Editing a minibinder against an EfeO-type cupredoxin-like protein

The target was an EfeO-type cupredoxin-like domain-containing protein from Streptomycetaceae.

Target sequence: MRPPTRLTRAGGALLLAATLSACLSSYLGPAPSESSSAAPPSSPGPGPSSPTGSTAAGTVTIRNFLFQPANLTVGPGAVVTVTNADTVEHTLTAQDRSFDTGPITPGGTATFEAPTQPGAYSYLCTLHHFMRGILTVA

Starting minibinder sequence: DEEKRERKYELLEQFEEKLEKYVEAGLFNEETREELARFFIEKARELGDKEFFIKMLDQMIAGEQENEEKRKMYKFLKRKLKKLQ

The predicted pose of the binder on its target:
């Protein structure tokens, strides 16, 4: 014999305390001063420069629970390679979540694409929160 | 050897968890800073290898761009470690 237990108060009228958006943030205004209107690009100009420019690819090595280098500078959108030289799993995860390798197995390697907006981006290992580093996009 | 390495990493994680709790609760002040420093330094001395902890604190300082109180705490610990014999 089982007592019928019907205690269901599913009232989650969850409010969006959303303070909605100070839309004064850069969302709206400043960044996109101008969308490229349908100006047809006629013919390519004389000689696009060689793309030998250097979106500097970069490498972070994890060893002894340290990100090396602690502050890597890369170009916008550069592919960053992360090598785990430790014997346990690590991640490289931006605190703002804009990049995240996920778990990297011991001896393994992962890549991520750096943000395109210049700035300093802090990251950590989600498995070992004391492990921290900075990716600088310039 | 491997057991000591694991204890060093564990100390760092315990310290970070305690610091975060104090900061989140608004309880980080001079008294709690000294208490947390004493906890960390006593255990770090027992484990040895102060250069390891200094290196880790340097990375924690470099990676902490948002919370000035945390960064000050890491610098405080680094200074205390350098005074150990």
């Amino acid at each position: 014999m089982r007592p019928p237990t019907r205690l269901t108060r599913a009232g989650g009228a969850l409010l969006l305390a959303a303070t909605l958006s100070a839309c004064l943030s850069s969302y709206l205004g400043p960044a996109p001063s101008e969308s490229s209107s349908a100006a047809p690009p006629s013919s390519p100009g004389p000689g696009p420069s060689s793309p030998t420019g250097s979106t500097a690819a970069g490498t972070v090595t994890i060893r002894n629970f340290l990100f090396q280098p602690a502050n890597l500078t890369v170009g916008p959108g550069a592919v960053v390679t992360v090598t785990n030289a430790d014997t346990v799993e690590h991640t490289l995860t931006a605190q703002d979540r804009s990049f995240d390798t996920g778990p990297i197995t011991p001896g393994g390697t992962a890549t991520f694409e750096a943000p395109t907006q210049p700035g300093a981006y802090s990251y950590l290992c989600t498995l070992h929160h004391f492990m921290r580093g900075i990716l600088t996009v310039a | 050897d491997e057991e000591k390495r694991e204890r060093k990493y564990e100390l760092l994680e315990q310290f970070e968890e305690k610091l975060e709790k104090y900061v989140e609760a608004g309880l980080f002040n001079e008294e709690t800073r000294e208490e947390l420093a004493r906890f960390f330094i006593e255990k770090a001395r027992e484990l040895g290898d102060k250069e390891f902890f200094i290196k880790m604190l340097d990375q924690m300082i470099a990676g902490e761009q948002e919370n000035e109180e945390k960064r000050k705490m890491y610098k405080f610990l680094k200074r205390k470690l350098k005074k150990l014999q």

All structures and outcomes here came from computational prediction, and none was measured in an assay.

The first variant put glutamine in place of Arg5, a residue in the binder's first helix that only grazed target Asn64. When this edit was introduced, predicted binding was essentially unchanged. Gln5 made no lasting contact with the target, suggesting that the position contributed little in this setting. The starting design remained the baseline, the best design so far and the one on which the next edit was made.

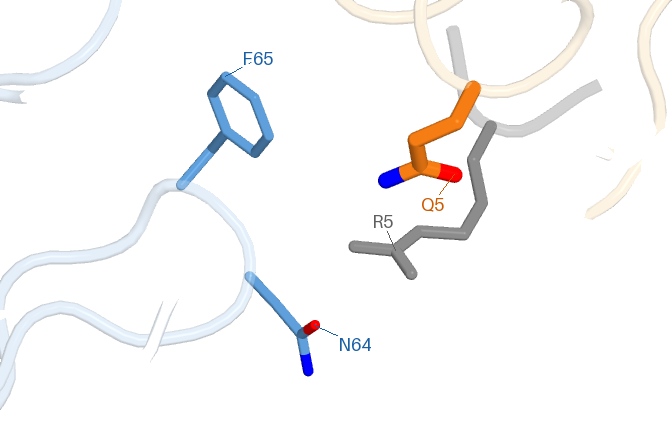
Glutamine in place of binder Arg5 near target Asn64 and Phe65, with the old side chain gray, the new one orange and target residues blue. Here and below, any dashes link polar atoms that lie close in one sampled model; the discussion ignores those that don't recur across predictions.

The next variant had serine in place of Glu13 and leucine in place of Gln59. In helix 1, Glu13 had hydrogen-bonded to target His129 and rested against it and Phe130. In helix 3, Gln59 had touched target Leu66 and Ala70 and hydrogen-bonded to the backbone of Phe67. The prediction was a large regression from the baseline, with no reliable placement of the binder. Leucine cannot supply glutamine's hydrogen bond and serine has less reach than glutamate, so either edit could have been responsible.

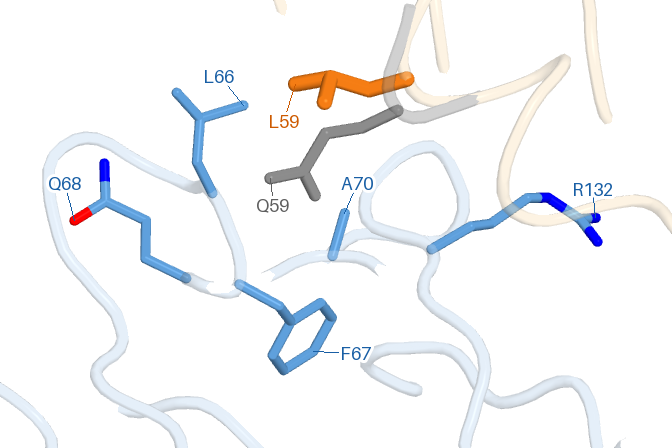
Leucine in place of binder Gln59, near target Leu66, Phe67 and Ala70.

Asparagine then went in place of Phe52, a helix 3 residue with no consistent target contact. Benchmarked against the baseline, this variant ranked lower for predicted binding, and its position on the target was uncertain. The contacts did not explain the loss, although the aromatic ring may have supported the binder's own fold.

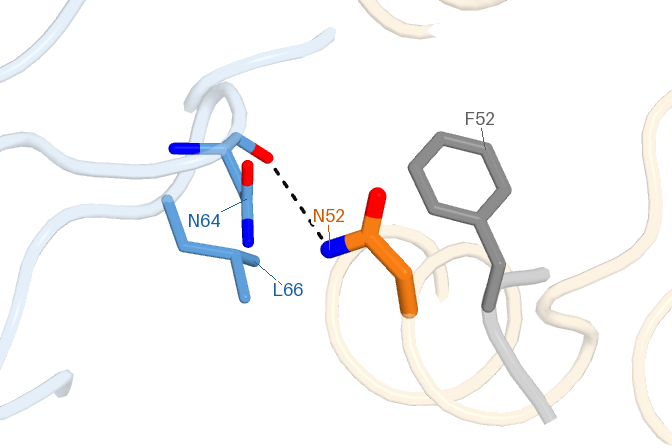
Asparagine in place of binder Phe52, near target Asn64 and Leu66.

Another variant combined lysine in place of Glu16 with glutamate in place of Gln59. Glu16, in helix 1, had formed a salt bridge with target Arg132, while Gln59 had bonded to the backbone of target Phe67. Introducing the pair brought a steep decline in predicted binding, and no dependable complex emerged. Lysine would be expected to repel the arginine, and glutamate lacks glutamine's hydrogen-bond donor, but this variant could not separate the two effects.

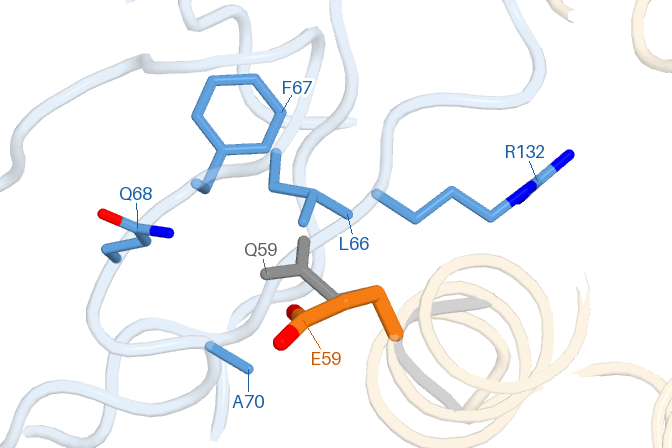
Glutamate in place of binder Gln59, overlaid on the earlier design's pose near target Leu66, Phe67 and Ala70.

Tryptophan was tried in place of Gly63, which lay in helix 3 just within reach of target Gln95, Ser122 and the strand from Arg132 to Ile134. With this edit in the baseline, modelled binding was weakened. The binder could not be placed with confidence, perhaps because there was too little room for a large ring between helix and strand.

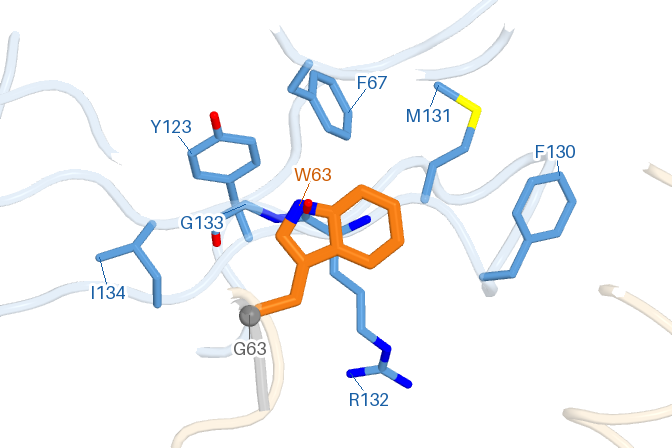
Tryptophan in place of binder Gly63, overlaid on the earlier design's pose near target Arg132, Gly133 and Ile134.

Glycine went in place of Met56, a helix 3 residue that nestled against target Phe65, Leu66 and Phe130. The computed result was a severe regression, and the binding geometry became uncertain. Removing the side chain probably left a gap over this hydrophobic patch, and glycine may also have loosened the helix. The starting design was still the baseline.

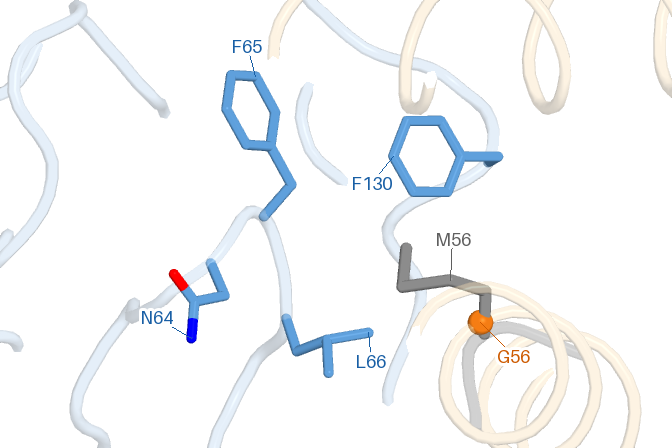
Glycine in place of binder Met56, near target Phe65, Leu66 and Phe130.

Next came glutamate in place of Tyr9, whose ring reached from helix 1 to target Asn64, Phe65 and Phe130. Compared with the baseline, the variant ranked higher for predicted binding. Glu9 kept contact with both phenylalanines and also lay against target His128, forming a hydrogen bond to it. Binder Glu13 meanwhile lost its contacts with target His129. A carboxylate is a good partner for histidine, and the new bond plausibly outweighed those lost. This variant became the baseline.

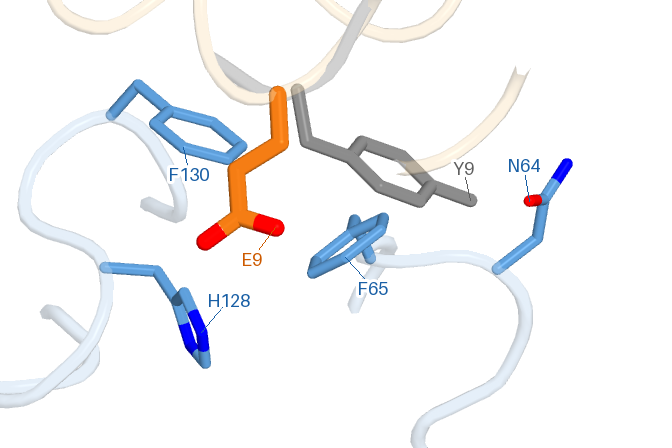
Glutamate in place of binder Tyr9, near target Phe65, His128 and Phe130.

Leucine in place of Arg5 was then paired with arginine in place of Met56. In the new baseline, Arg5 touched target Phe65 and formed a salt bridge with Asp86, while Met56 still covered the target's hydrophobic patch. Introducing both edits gave a sharp fall in expected binding, without a trustworthy pose. Burying a charge at position 56 was a likely cost, though the missing salt bridge could also have mattered.

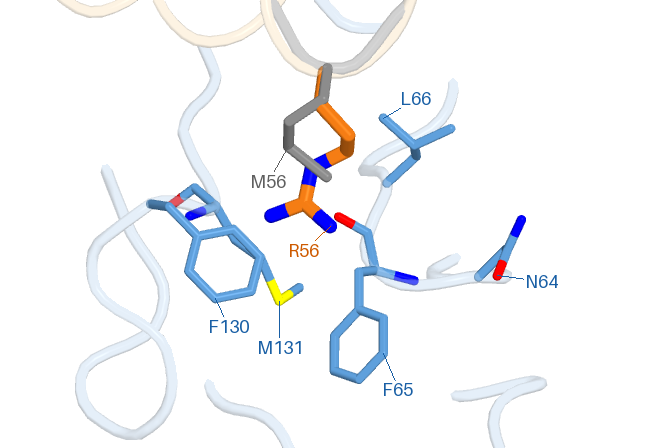
Arginine in place of binder Met56, overlaid on the earlier design's pose near target Phe65, Leu66 and Phe130.

The following variant had aspartate in place of Glu16 and lysine in place of Glu64, in the loop after helix 3. Both glutamates had formed salt bridges with target Arg132, and Glu16 also touched target Phe130. When these edits were made, predicted binding was greatly weakened, and no clear arrangement was found. Shortening one acid and reversing the charge of the other may have deprived the arginine of both partners.

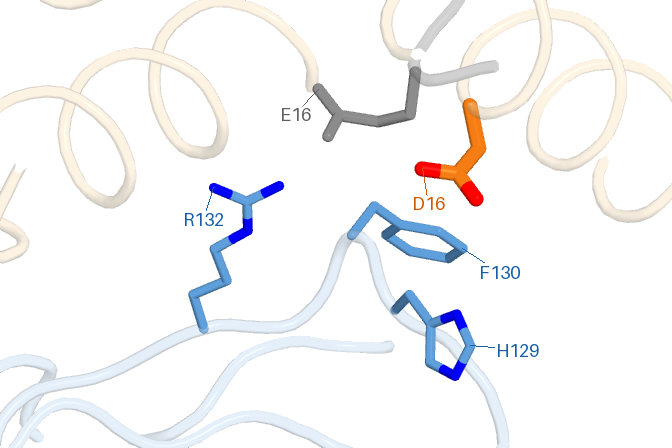
Aspartate in place of binder Glu16, overlaid on the earlier design's pose near target Phe130 and Arg132.

Glutamate in place of Gln59 was then tested alone. The glutamine lay against target Leu66, Phe67 and Ala70, with its hydrogen bond to the Phe67 backbone. The prediction was a major step back from the baseline, with the binder's placement unresolved. Because the two side chains are nearly the same shape, chemistry was the likely cause: an amide can donate a hydrogen bond to a backbone carbonyl, whereas a carboxylate cannot and is costly to bury.

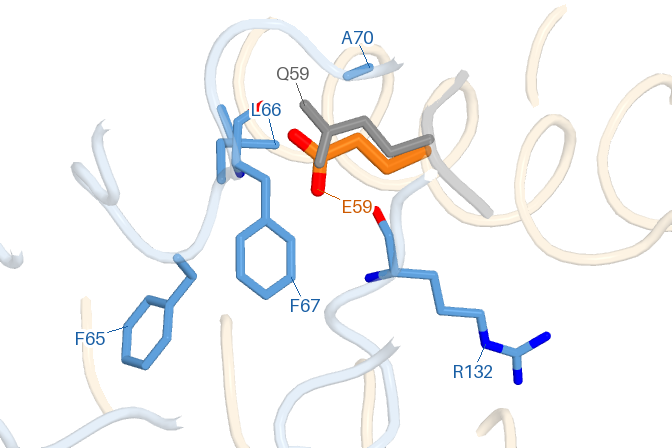
Glutamate in place of binder Gln59, overlaid on the earlier design's pose beside target Phe65, Leu66, Phe67 and Ala70.

Leucine went in place of Ala62, a helix 3 residue that only brushed target Ile134. Set against the baseline, this variant ranked far higher for predicted binding. Leu62 settled against target Ala70, Asn71 and Ile134, so the longer nonpolar side chain apparently covered surface that alanine could not reach. The edit joined Glu9 in the baseline.

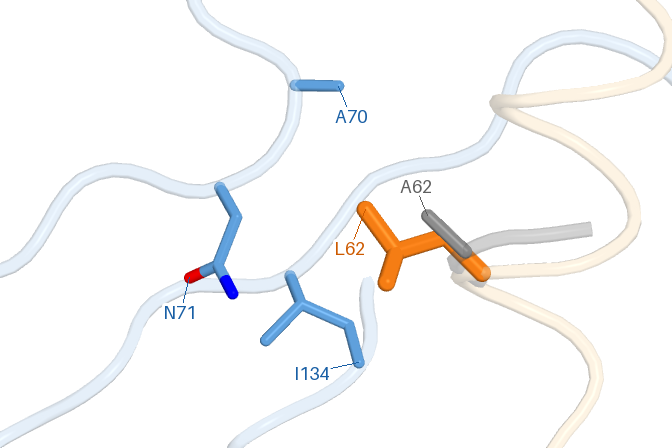
Leucine in place of binder Ala62, near target Ala70, Asn71 and Ile134.

Tyrosine was then put back in place of Glu9, which touched target Phe65, His128 and Phe130 and hydrogen-bonded to the histidine. Making this edit produced a large decline in modelled binding. Tyr9 met both phenylalanines but not His128, and binder Phe52 lost a contact it had by then made with target Asn64. This supported the idea that glutamate's advantage lay in engaging the histidine, and Glu9 stayed.

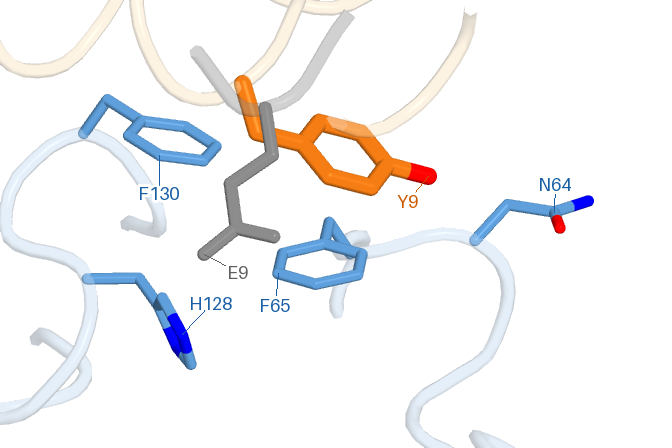
Tyrosine in place of binder Glu9, near target Asn64, Phe65, His128 and Phe130.

Valine was tried in place of Gly63, which still skimmed the target strand around Gly133. When it was introduced, predicted binding was weakened. Val63 pressed against target Arg132, Gly133 and Ile134, and binder Glu13 regained a hydrogen bond to the backbone of target His129. However, binder Lys55 came away from target Leu66, and binder Leu62 from target Asn71 and Ile134. The branched side chain seemed to act as a wedge, gaining contacts at its neighbours' expense.

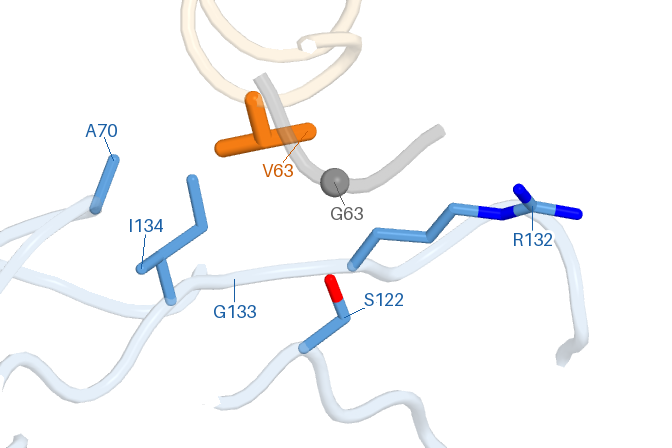
Valine in place of binder Gly63, near target Arg132, Gly133 and Ile134.

Lysine in place of Glu13 came together with isoleucine in place of Leu47. Glu13 now touched only target Phe130, and Leu47, in helix 2, had no persistent target contact. The computed result was an improvement on the baseline. Lys13 likewise rested on Phe130, and Ile47 made no regular contact, so the interface offered no clear explanation and neither edit could be credited alone. Both were carried forward with Glu9 and Leu62.

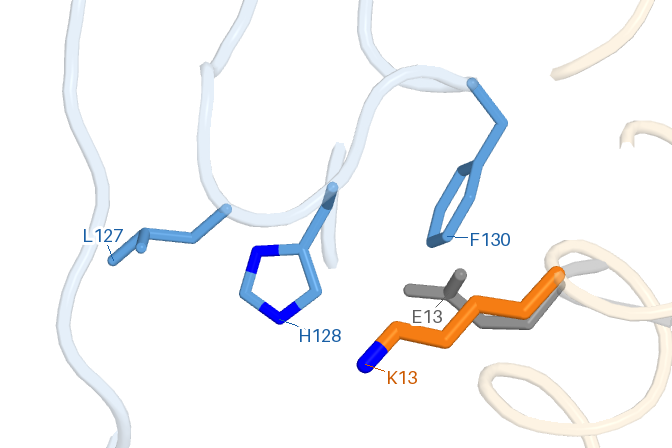
Lysine in place of binder Glu13, near target Leu127, His128 and Phe130.

Valine in place of Gly63 was repeated on this baseline, where the glycine made the same glancing contacts. The variant ranked far lower than the baseline for predicted binding. Val63 again met target Arg132, Gly133 and Ile134, and binder Leu62 again lost target Asn71. The recurrence suggested that a side chain here disturbed the close fit of helix 3.

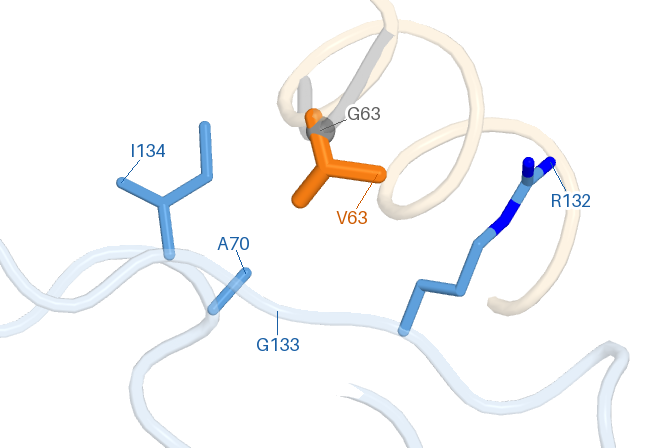
Valine in place of binder Gly63, with the old binder overlaid on the new pose near target Ala70, Arg132, Gly133 and Ile134.

Another variant joined asparagine in place of Phe52 to valine in place of Gly63. Phe52 had lightly touched target Asn64 and Leu66, and Gly63 the strand around target Gly133. Introducing the two led to a large drop in expected binding. Asn52 hydrogen-bonded to the backbone of target Asn64 and Val63 lay on the strand, but binder Lys13, Leu62 and Gln65 parted from target Phe130, Asn71 and Ile134, respectively. Valine alone had already been very costly, so the asparagine's share was unclear.

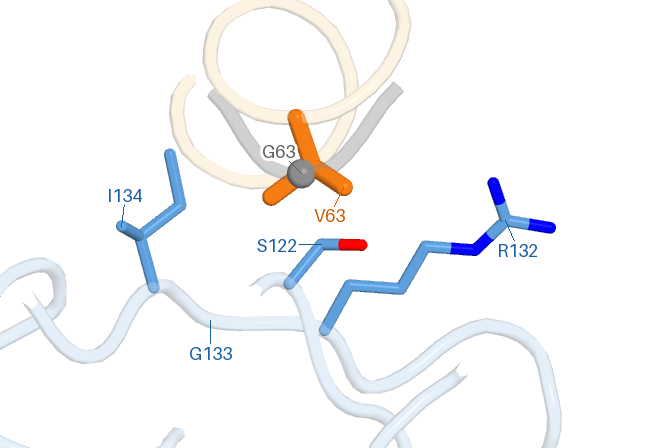
Valine in place of binder Gly63, near target Ser122, Arg132, Gly133 and Ile134.

Tyrosines then went in place of both Glu9 and Lys13. Glu9 had engaged target Phe65, His128 and Phe130, and Lys13 had leaned on that same Phe130. With these edits, modelled binding was much weaker. Tyr9 touched target Phe65 and hydrogen-bonded to Asn64, while Tyr13 found no stable partner. Neither position now reached target His128 or Phe130, a loss the new hydrogen bond apparently could not offset.

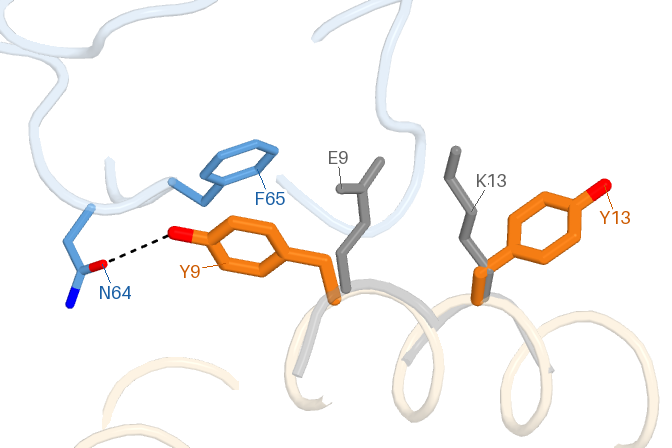
Tyrosines in place of binder Glu9 and Lys13, with the old binder overlaid on the new pose near target Asn64 and Phe65.

Lysine was tried in place of Met56, still seated among target Phe65, Leu66 and Phe130. The prediction was a heavy regression from the baseline, with no well-defined complex. Lysine is long and flexible like methionine, so its charged tip was the probable problem in these nonpolar surroundings.

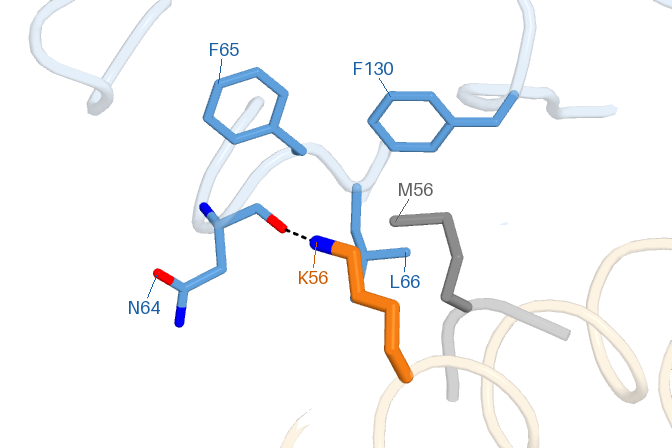
Lysine in place of binder Met56, near target Phe65, Leu66 and Phe130.

Leucine went in place of Met60, which reached from helix 3 to target Phe130. Benchmarked against the baseline, the variant ranked lower for predicted binding. Leu60 kept that contact, but binder Glu16 lost its salt bridge with target Arg132, and the like-charged binder Lys70 no longer lay near that arginine. Leucine's branched shape may have shifted the local packing enough to break the bridge.

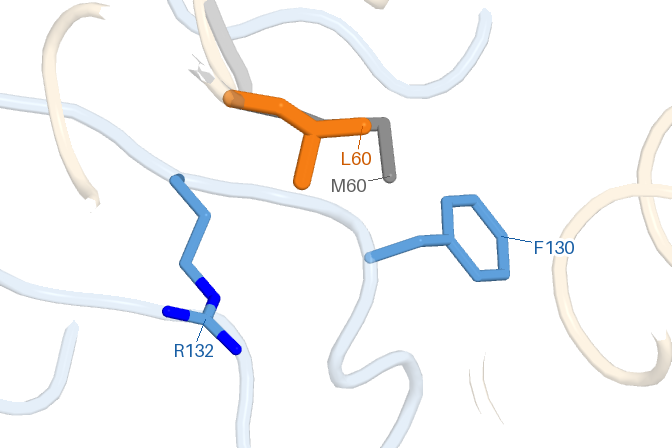
Leucine in place of binder Met60, near target Phe130 and Arg132.

The best design overall carried glutamate in place of Tyr9, lysine in place of Glu13, isoleucine in place of Leu47 and leucine in place of Ala62. It ranked far above the starting design for predicted binding, and its interface was modelled with confidence.

Final minibinder sequence: DEEKRERKEELLKQFEEKLEKYVEAGLFNEETREELARFFIEKAREIGDKEFFIKMLDQMILGEQENEEKRKMYKFLKRKLKKLQ

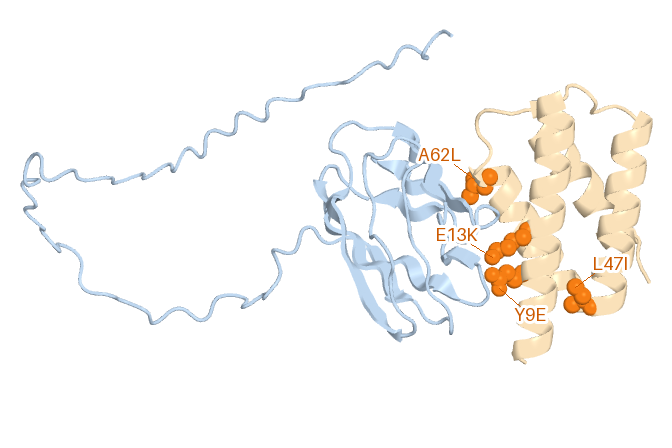
The whole final complex, with the target pale blue, the binder pale orange and the side chains that differ from the start as orange spheres.

The predictions favored a binder that covered target Phe65, Leu66 and Phe130 with nonpolar side chains. Binder Met56 spanned all three, with Leu12 and Met60 joining it on Phe130, and methionine was preferred to leucine at position 60. Leucine at binder position 62 extended the packing to target Ala70, Asn71 and Ile134 and gave the largest predicted gain. Around this core, the favored design had well-matched polar groups: glutamate at position 9 for target His128, glutamine at 59 for the target Phe67 backbone, and glutamates at 16 and 64 for target Arg132, although those two were only ever changed alongside another edit.

The predictions argued against glycine or a positive charge at binder position 56, an acid at 59, tyrosine at 9 and asparagine at 52. They also disfavored added bulk at 63, where glycine outperformed both valine and tryptophan. A larger side chain was favored where it appeared to have open surface to reach, as at 62, but not one residue along, where the helix seemed to need a close approach to the target strand.